Aspartate 1-decarboxylase converts aspartate to β-alanine, and the enzyme from Planctomycetota served here as the target for a helical minibinder of 71 residues.

Target sequence: MLRTMLLGKIHRATITQCDPDYIGSITIDADLLEAAGMLPNERVLVADLDNAVRFETYIILGERGSGIIGVNGAAAHTVAVGQKVIIMSFGQFENVGLEEHEARVVVADERNHIAQTLSYPSSLSGKPQAVESGS

Starting binder sequence: GETWEERGERIYREWKREKISAEEGARLLRESLAEFEAEARRLGLEEEARPVLRKYRDSAKFLELLIAKNQ

Backbone model:
Amino acid sequence: MLRTMLLGKIHRATITQCDPDYIGSITIDADLLEAAGMLPNERVLVADLDNAVRFETYIILGERGSGIIGVNGAAAHTVAVGQKVIIMSFGQFENVGLEEHEARVVVADERNHIAQTLSYPSSLSGKPQAVESGS
Amino acid sequence: GETWEERGERIYREWKREKISAEEGARLLRESLAEFEAEARRLGLEEEARPVLRKYRDSAKFLELLIAKNQ
Repeated sequence: MLRTMLLGKIHRATITQCDPDYIGSITIDADLLEAAGMLPNERVLVADLDNAVRFETYIILGERGSGIIGVNGAAAHTVAVGQKVIIMSFGQFENVGLEEHEARVVVADERNHIAQTLSYPSSLSGKPQAVESGS
Repeated sequence: GETWEERGERIYREWKREKISAEEGARLLRESLAEFEAEARRLGLEEEARPVLRKYRDSAKFLELLIAKNQ
């Protein structure tokens, strides 16, 4: 039996660009992607904290250190620069041993720098723990 | 030289690297935006300039929002 589990999350990142004329995607600073364990072309769910809109899209690599969070295509009509988003990736795992699964969570600051990186355990007795970034 | 897009990206990068304040970055982006918009209009190239003009406006808006939060 497969279960869908959170793989990674970028929490409270700020939208910096909206391009309705580009192909549907989300452009994300490579520093944030690396910290969250996300990859270009990965499918993500984006939730806008300011208006509750949700959409699925895929990741395009953004310039490292730029702080870019660019919403492209039709979804750009539903959000605005300055709004906060949660960006989540999910994976499918066999049910056996899932209590050892951990999701990587990155908290963004106002400039879209990494404020904190956390590991969220799937164990019912686990607690979120800080992860030191070596970059 | 530097294209209009390269100029905007340079100003944003200078702010990101903490070489200039958010206030100075927003001012420079708005100044460059106004100049670029006027040139595009004079040359009849507003449609071709639209994607880069949007990048300017979005970047300036982002910095202006940061300024407002720090007041």

The site on the target comprised strand residues T14, Q17, C18, D19 and G82, with loop residues T16, P20, D21, E63 to S66, V81 and E110 to N112. The starting binder met it with helices 1 and 3. All structures and outcomes below came from computational prediction, and none was tested experimentally. Each mutant carried replacements in the binder and was compared with the template, the best design up to that point.

The first mutant, K69L, removed a helix 3 lysine lying near the like charge of target K84. It scored below the template and could not be placed reliably on the target. Relief of repulsion should have helped, so the contacts did not explain this result.

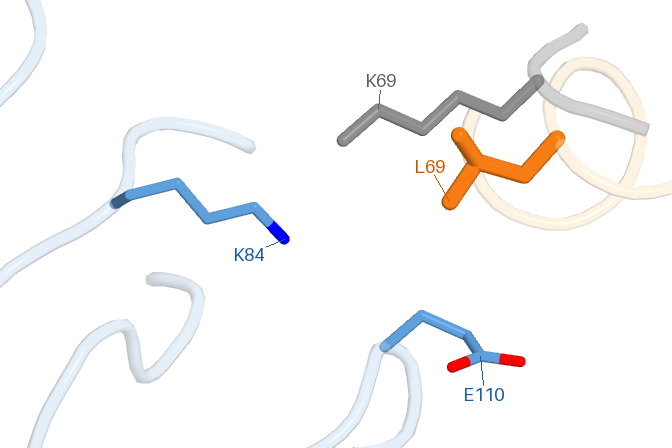
K69L beside target K84 and E110, with the old side chain gray, the new one orange and target residues blue. Each close-up shows one of several predicted models, with close polar atoms joined by dashes; the discussion ignores those that don't recur across predictions.

E18K, D58E and L66M were made together. Loop residue E18 had grazed target R111, while on helix 3 D58 lay against target Q17 and V81 and hydrogen-bonded to the C18 backbone, and L66 touched target E110. The combination was predicted to be strongly deleterious. No dependable binding mode emerged, perhaps because the longer glutamate fitted poorly or the lysine repelled R111.

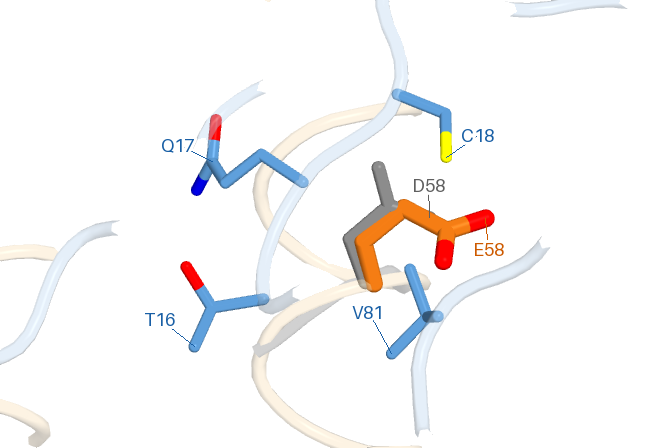
D58E, overlaid on the template pose, with target T16, Q17, C18 and V81.

W15R replaced a helix 1 tryptophan that rested on target R111 and hydrogen-bonded to it through its own backbone. This was expected to reduce affinity. The modelled arrangement became uncertain, plausibly because a second positive charge now faced R111.

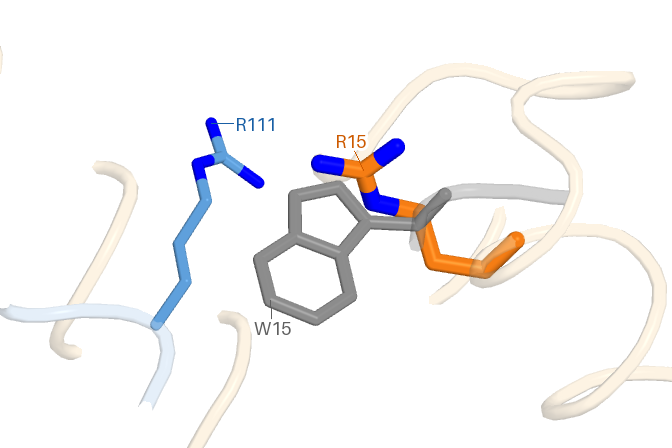
W15R next to target R111.

D58L and K61W altered the aspartate bonded to the target C18 backbone and a helix 3 lysine lying against target V81. The mutant scored far below the template, with no well-defined complex. Leucine could not supply the aspartate's hydrogen bond, and tryptophan may have been too bulky.

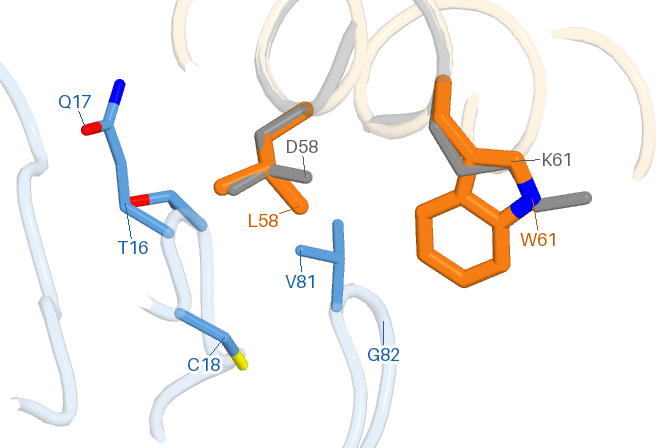
D58L and K61W, overlaid on the template pose, near target Q17, C18 and V81.

F62Y and L65V both fell in helix 3, where F62 covered target T14 and T16, and L65 brushed target V81 and G82. The pair was predicted to be beneficial and became the template. Y62 kept the threonine contacts and added a hydrogen bond to the target E110 backbone, V65 settled against G82, and binder R54 gained packing with target D19. The added hydroxyl offered a likely explanation, although neither replacement was tested alone.

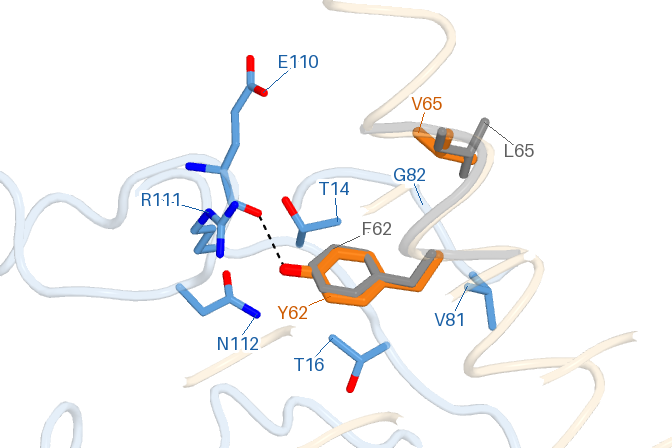
F62Y and L65V with target T14, T16, V81, G82 and E110.

R13E reversed a helix 1 charge that formed a salt bridge with target E63, and K61F changed the lysine against target V81. Together they were predicted to be severely damaging. The binder's position was unresolved, which could reflect repulsion from E63, a poorly fitting ring at 61, or both.

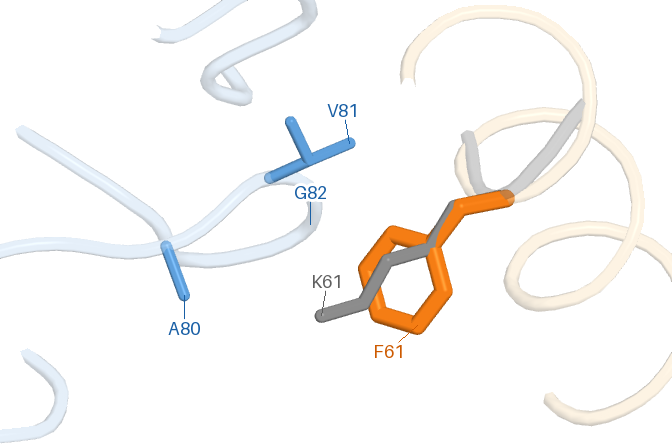
K61F, overlaid on the template pose, near target A80, V81 and G82.

L66Y enlarged the leucine touching target E110. It was expected to enhance affinity and was carried forward. The tyrosine lay against both E110 and R111, and binder E18 also came to rest on R111, suggesting that the ring covered this target loop more fully.

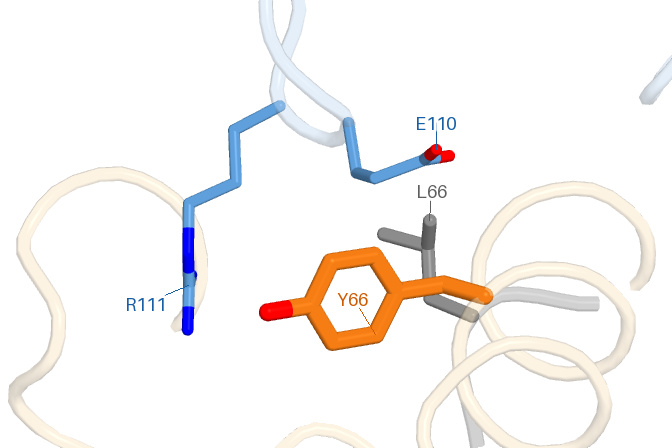
L66Y against target E110 and R111.

Y12M, D58P and Y66F changed, respectively, a helix 1 tyrosine hydrogen-bonded to the target S66 backbone, the aspartate at target C18 and the ring on target E110 and R111. A large loss of affinity was predicted. The model gave no trustworthy placement; the hydrogen-bonding groups at 12 and 58 were gone, and proline probably distorted helix 3.

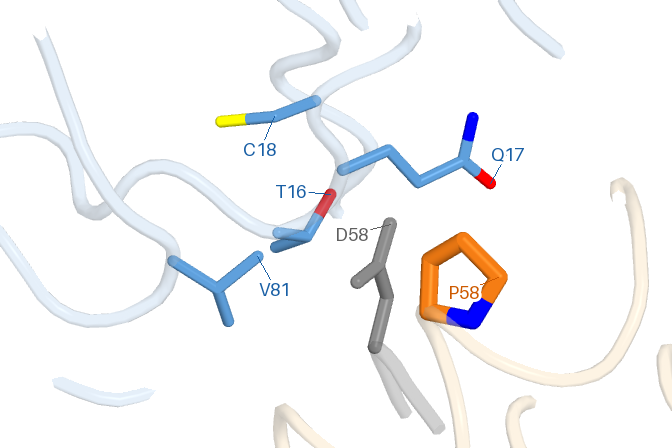
D58P near target T16, Q17, C18 and V81.

V65I and Y66E changed neighbours that touched target G82 and the E110–R111 loop, respectively. This mutant scored well below the template, and its docking was uncertain. A carboxylate beside E110 may have been repelled, though the isoleucine could have contributed.

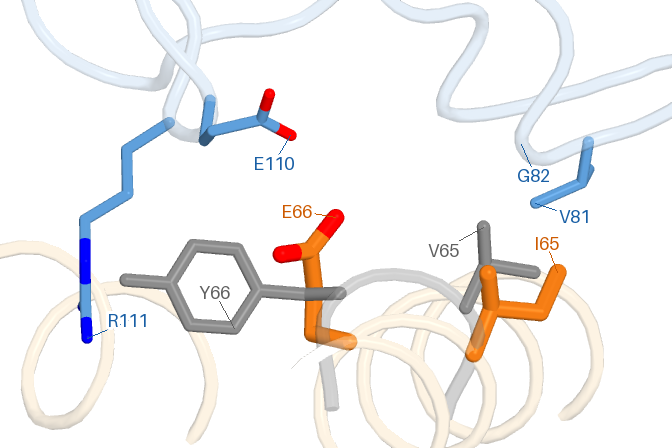
V65I and Y66E with target V81, G82, E110 and R111.

K16Y replaced a helix 1 lysine that touched target S66 and hydrogen-bonded to H113 and the R111 backbone. It was predicted to be neutral, and the template stood. Y16 instead bonded to target E63 and lay over G65 and S66; binder Y12 gained packing on S66, while binder E18 left R111. Gains and losses apparently balanced.

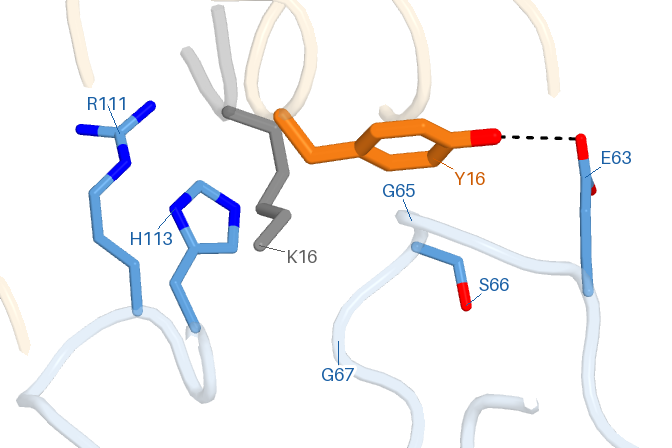
K16Y among target E63, G65, S66, R111 and H113.

D58M, Y62N and K69D removed side chains that hydrogen-bonded to the target backbone at C18, E110 and G82, respectively; Y62 had also covered target T14 and T16. The set was predicted to be highly deleterious. No credible complex was obtained, as might follow from disturbing so much of helix 3 at once.

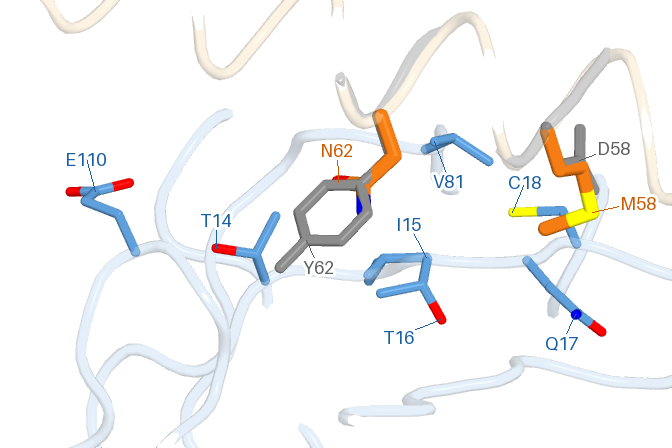
D58M and Y62N, overlaid on the template pose, near target T14, T16, C18 and E110.

K16Y was then combined with A22D and Y66L. K16 had contacted target S66, R111 and H113, A22 in helix 2 had no persistent partner, and Y66 lay on target E110 and R111. The mutant scored above the template and replaced it. D22 formed a salt bridge with R111, Y16 again reached target E63, G65 and S66, and L66 retained only E110. Binder R13 lost its bridge to E63, and binder W15 left R111. Since K16Y alone had been neutral and tyrosine had been preferred at 66, the new salt bridge was the likeliest source of the gain, though it was never isolated.

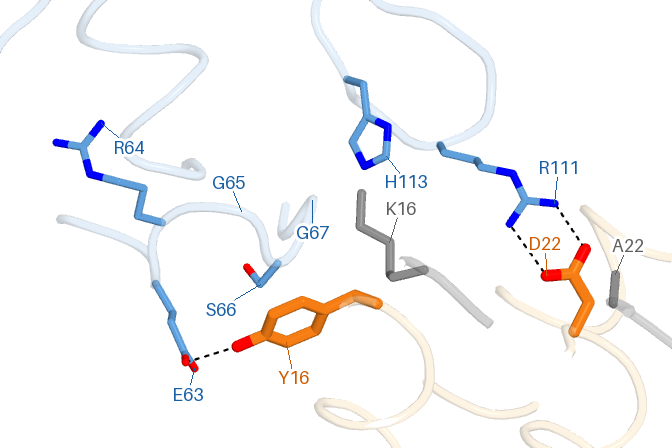
K16Y and A22D with target E63, G65, S66 and R111.

D58H and L66D altered the aspartate at target Q17, C18 and V81 and the leucine at target E110. They were expected to reduce affinity sharply. The binder lacked a reliable orientation, possibly because histidine crowded the strand or the new aspartate repelled E110.

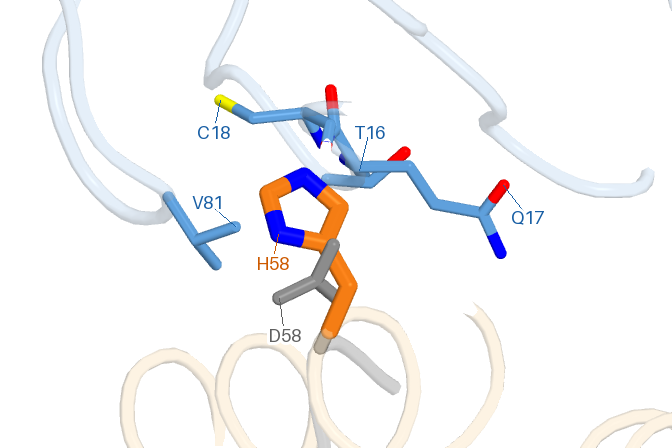
D58H, overlaid on the template pose, with target T16, Q17, C18 and V81.

Y16N, R54Y and K55T came as a set. Y16 had contacted target E63, G65 and S66; on helix 3, R54 formed salt bridges with target D19 and D21 and leaned on P20, and K55 skimmed target Q17. The predicted damage was large. N16 bonded to target H113 and the G65 backbone, and binder W15 returned to R111, but Y54 only grazed the aspartates and T55 had no stable partner. Losing the charge pairing at this acidic patch probably mattered most.

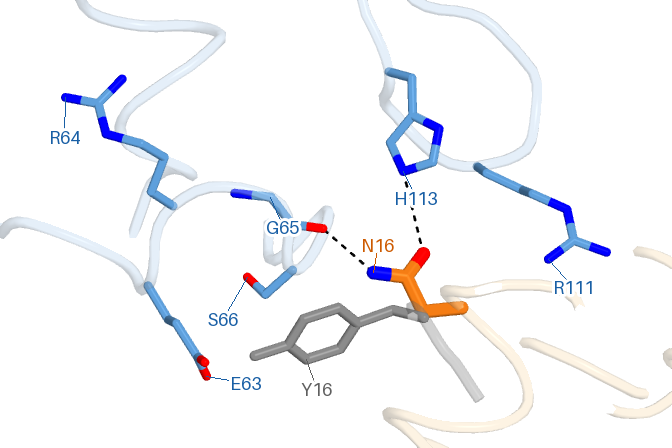
Y16N near target E63, G65, S66 and H113.

L33E changed a helix 2 residue with no lasting target contact, and V65L changed the valine against target G82. The pair was predicted to be advantageous and was adopted. E33 remained out of contact, L65 only brushed target V81 and G82, and the backbone of binder K55 gained a hydrogen bond to target Q17. The replaced residues' own contacts did not account for the improvement.

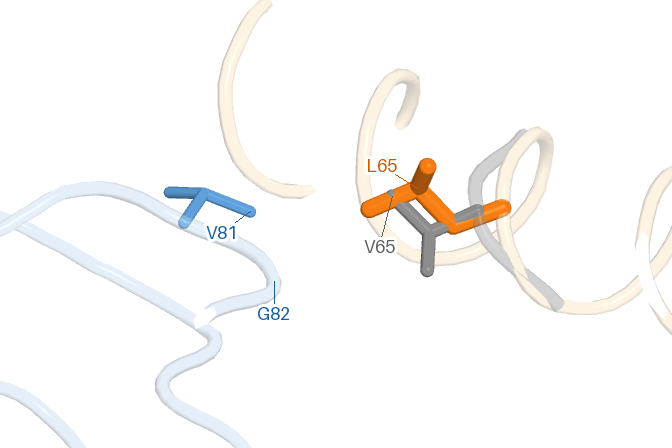
V65L beside target V81 and G82.

R50S and D58S shortened a helix 3 arginine at the edge of target D21 and the aspartate at target Q17, C18 and V81. The mutant scored below the template. S50 lost touch with the target, S58 kept only Q17, and the hydrogen bonds from binder K55 and S59 to Q17 disappeared. Serine seemed unable to hold the helix against the strand as aspartate had.

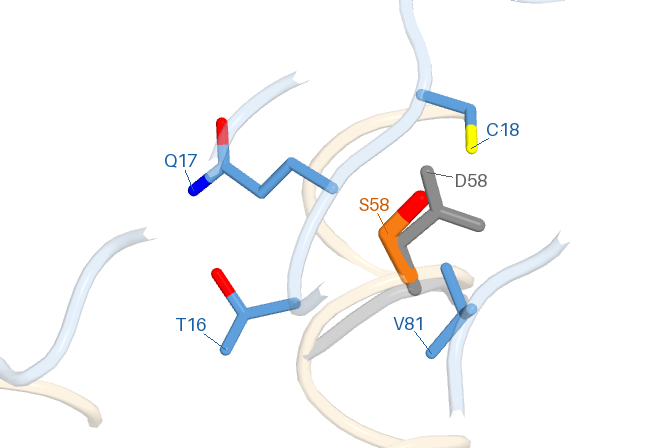
D58S with target T16, Q17, C18 and V81.

Y16R and L65I replaced the ring over target G65 and S66 and the leucine near target V81 and G82. These were predicted to be tolerated, without displacing the template. R16 bonded to the target backbone at G65, S66 and R111 and lay against S66 and H113, while I65 remained peripheral. Binder R54 gained packing on target D19, but K55 lost its bond to target Q17 and K69 its packing and salt bridge with target E110, perhaps cancelling the gains.

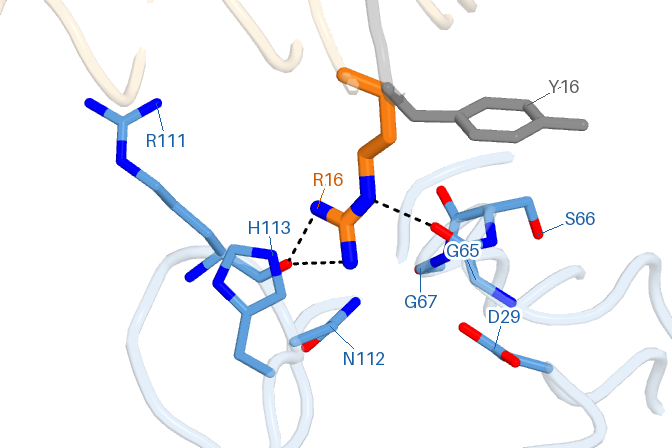
Y16R among target G65, S66, R111 and H113.

Y16E and L66M changed the tyrosine over target G65 and S66 and the leucine, which by now touched both target E110 and R111. A much lower affinity was expected. E16 touched S66 and bonded to R111 through its own backbone, M66 touched only E110, and binder K55 lost target Q17, although R13 and W15 recovered their original partners. An acid near target E63 and reduced packing may both have contributed.

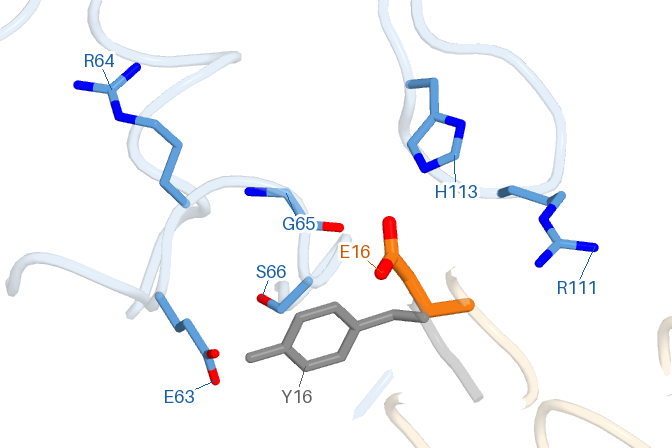
Y16E near target E63, G65, S66 and R111.

The best design overall was therefore the mutant obtained with L33E and V65L. It scored far above the starting binder, with a confidently predicted interface, and differed from it by K16Y, A22D, L33E and F62Y, positions 65 and 66 having returned to leucine.

Final binder sequence: GETWEERGERIYREWYREKISDEEGARLLRESEAEFEAEARRLGLEEEARPVLRKYRDSAKYLELLIAKNQ

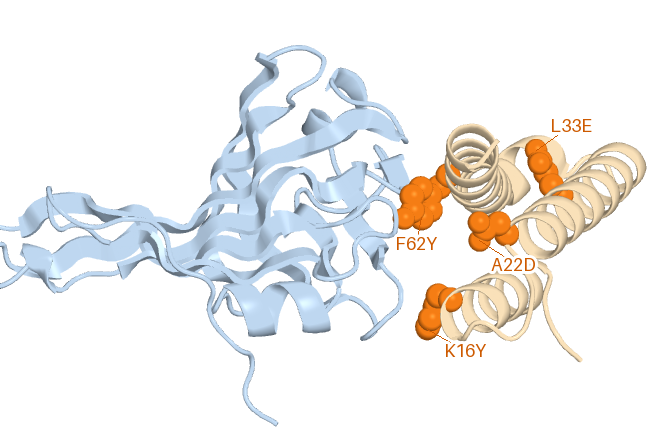
The final complex, with the target pale blue, the binder pale orange and side chains differing from the start as orange spheres.

Taken together, the predictions favored an interface carried mainly by binder helix 3. It called for arginine at 54 against target D19 and D21, aspartate at 58 against the target C18 backbone, and tyrosine at 62 to cover target T14 and T16 and reach the E110 backbone. Around these, S59 bonded to target Q17, K61 lay on target V81, leucine or tyrosine at 66 covered the target E110–R111 loop, and K69 paired with E110. Beyond helix 3, the favored arrangement placed Y12 at target S66, tyrosine, lysine or arginine at 16 beside that same loop, and aspartate at 22 opposite target R111. Position 65 accepted several branched aliphatic residues.

The predictions argued against arginine at 15 and leucine at 69, each tested alone. Every mutant that replaced D58 also scored lower, as did those that lost R54, placed an aromatic ring at 61 or methionine at 66, or put an acid at 13, 16 or 66 near the target's glutamates. Those replacements always came with others, so their individual costs remained inferences.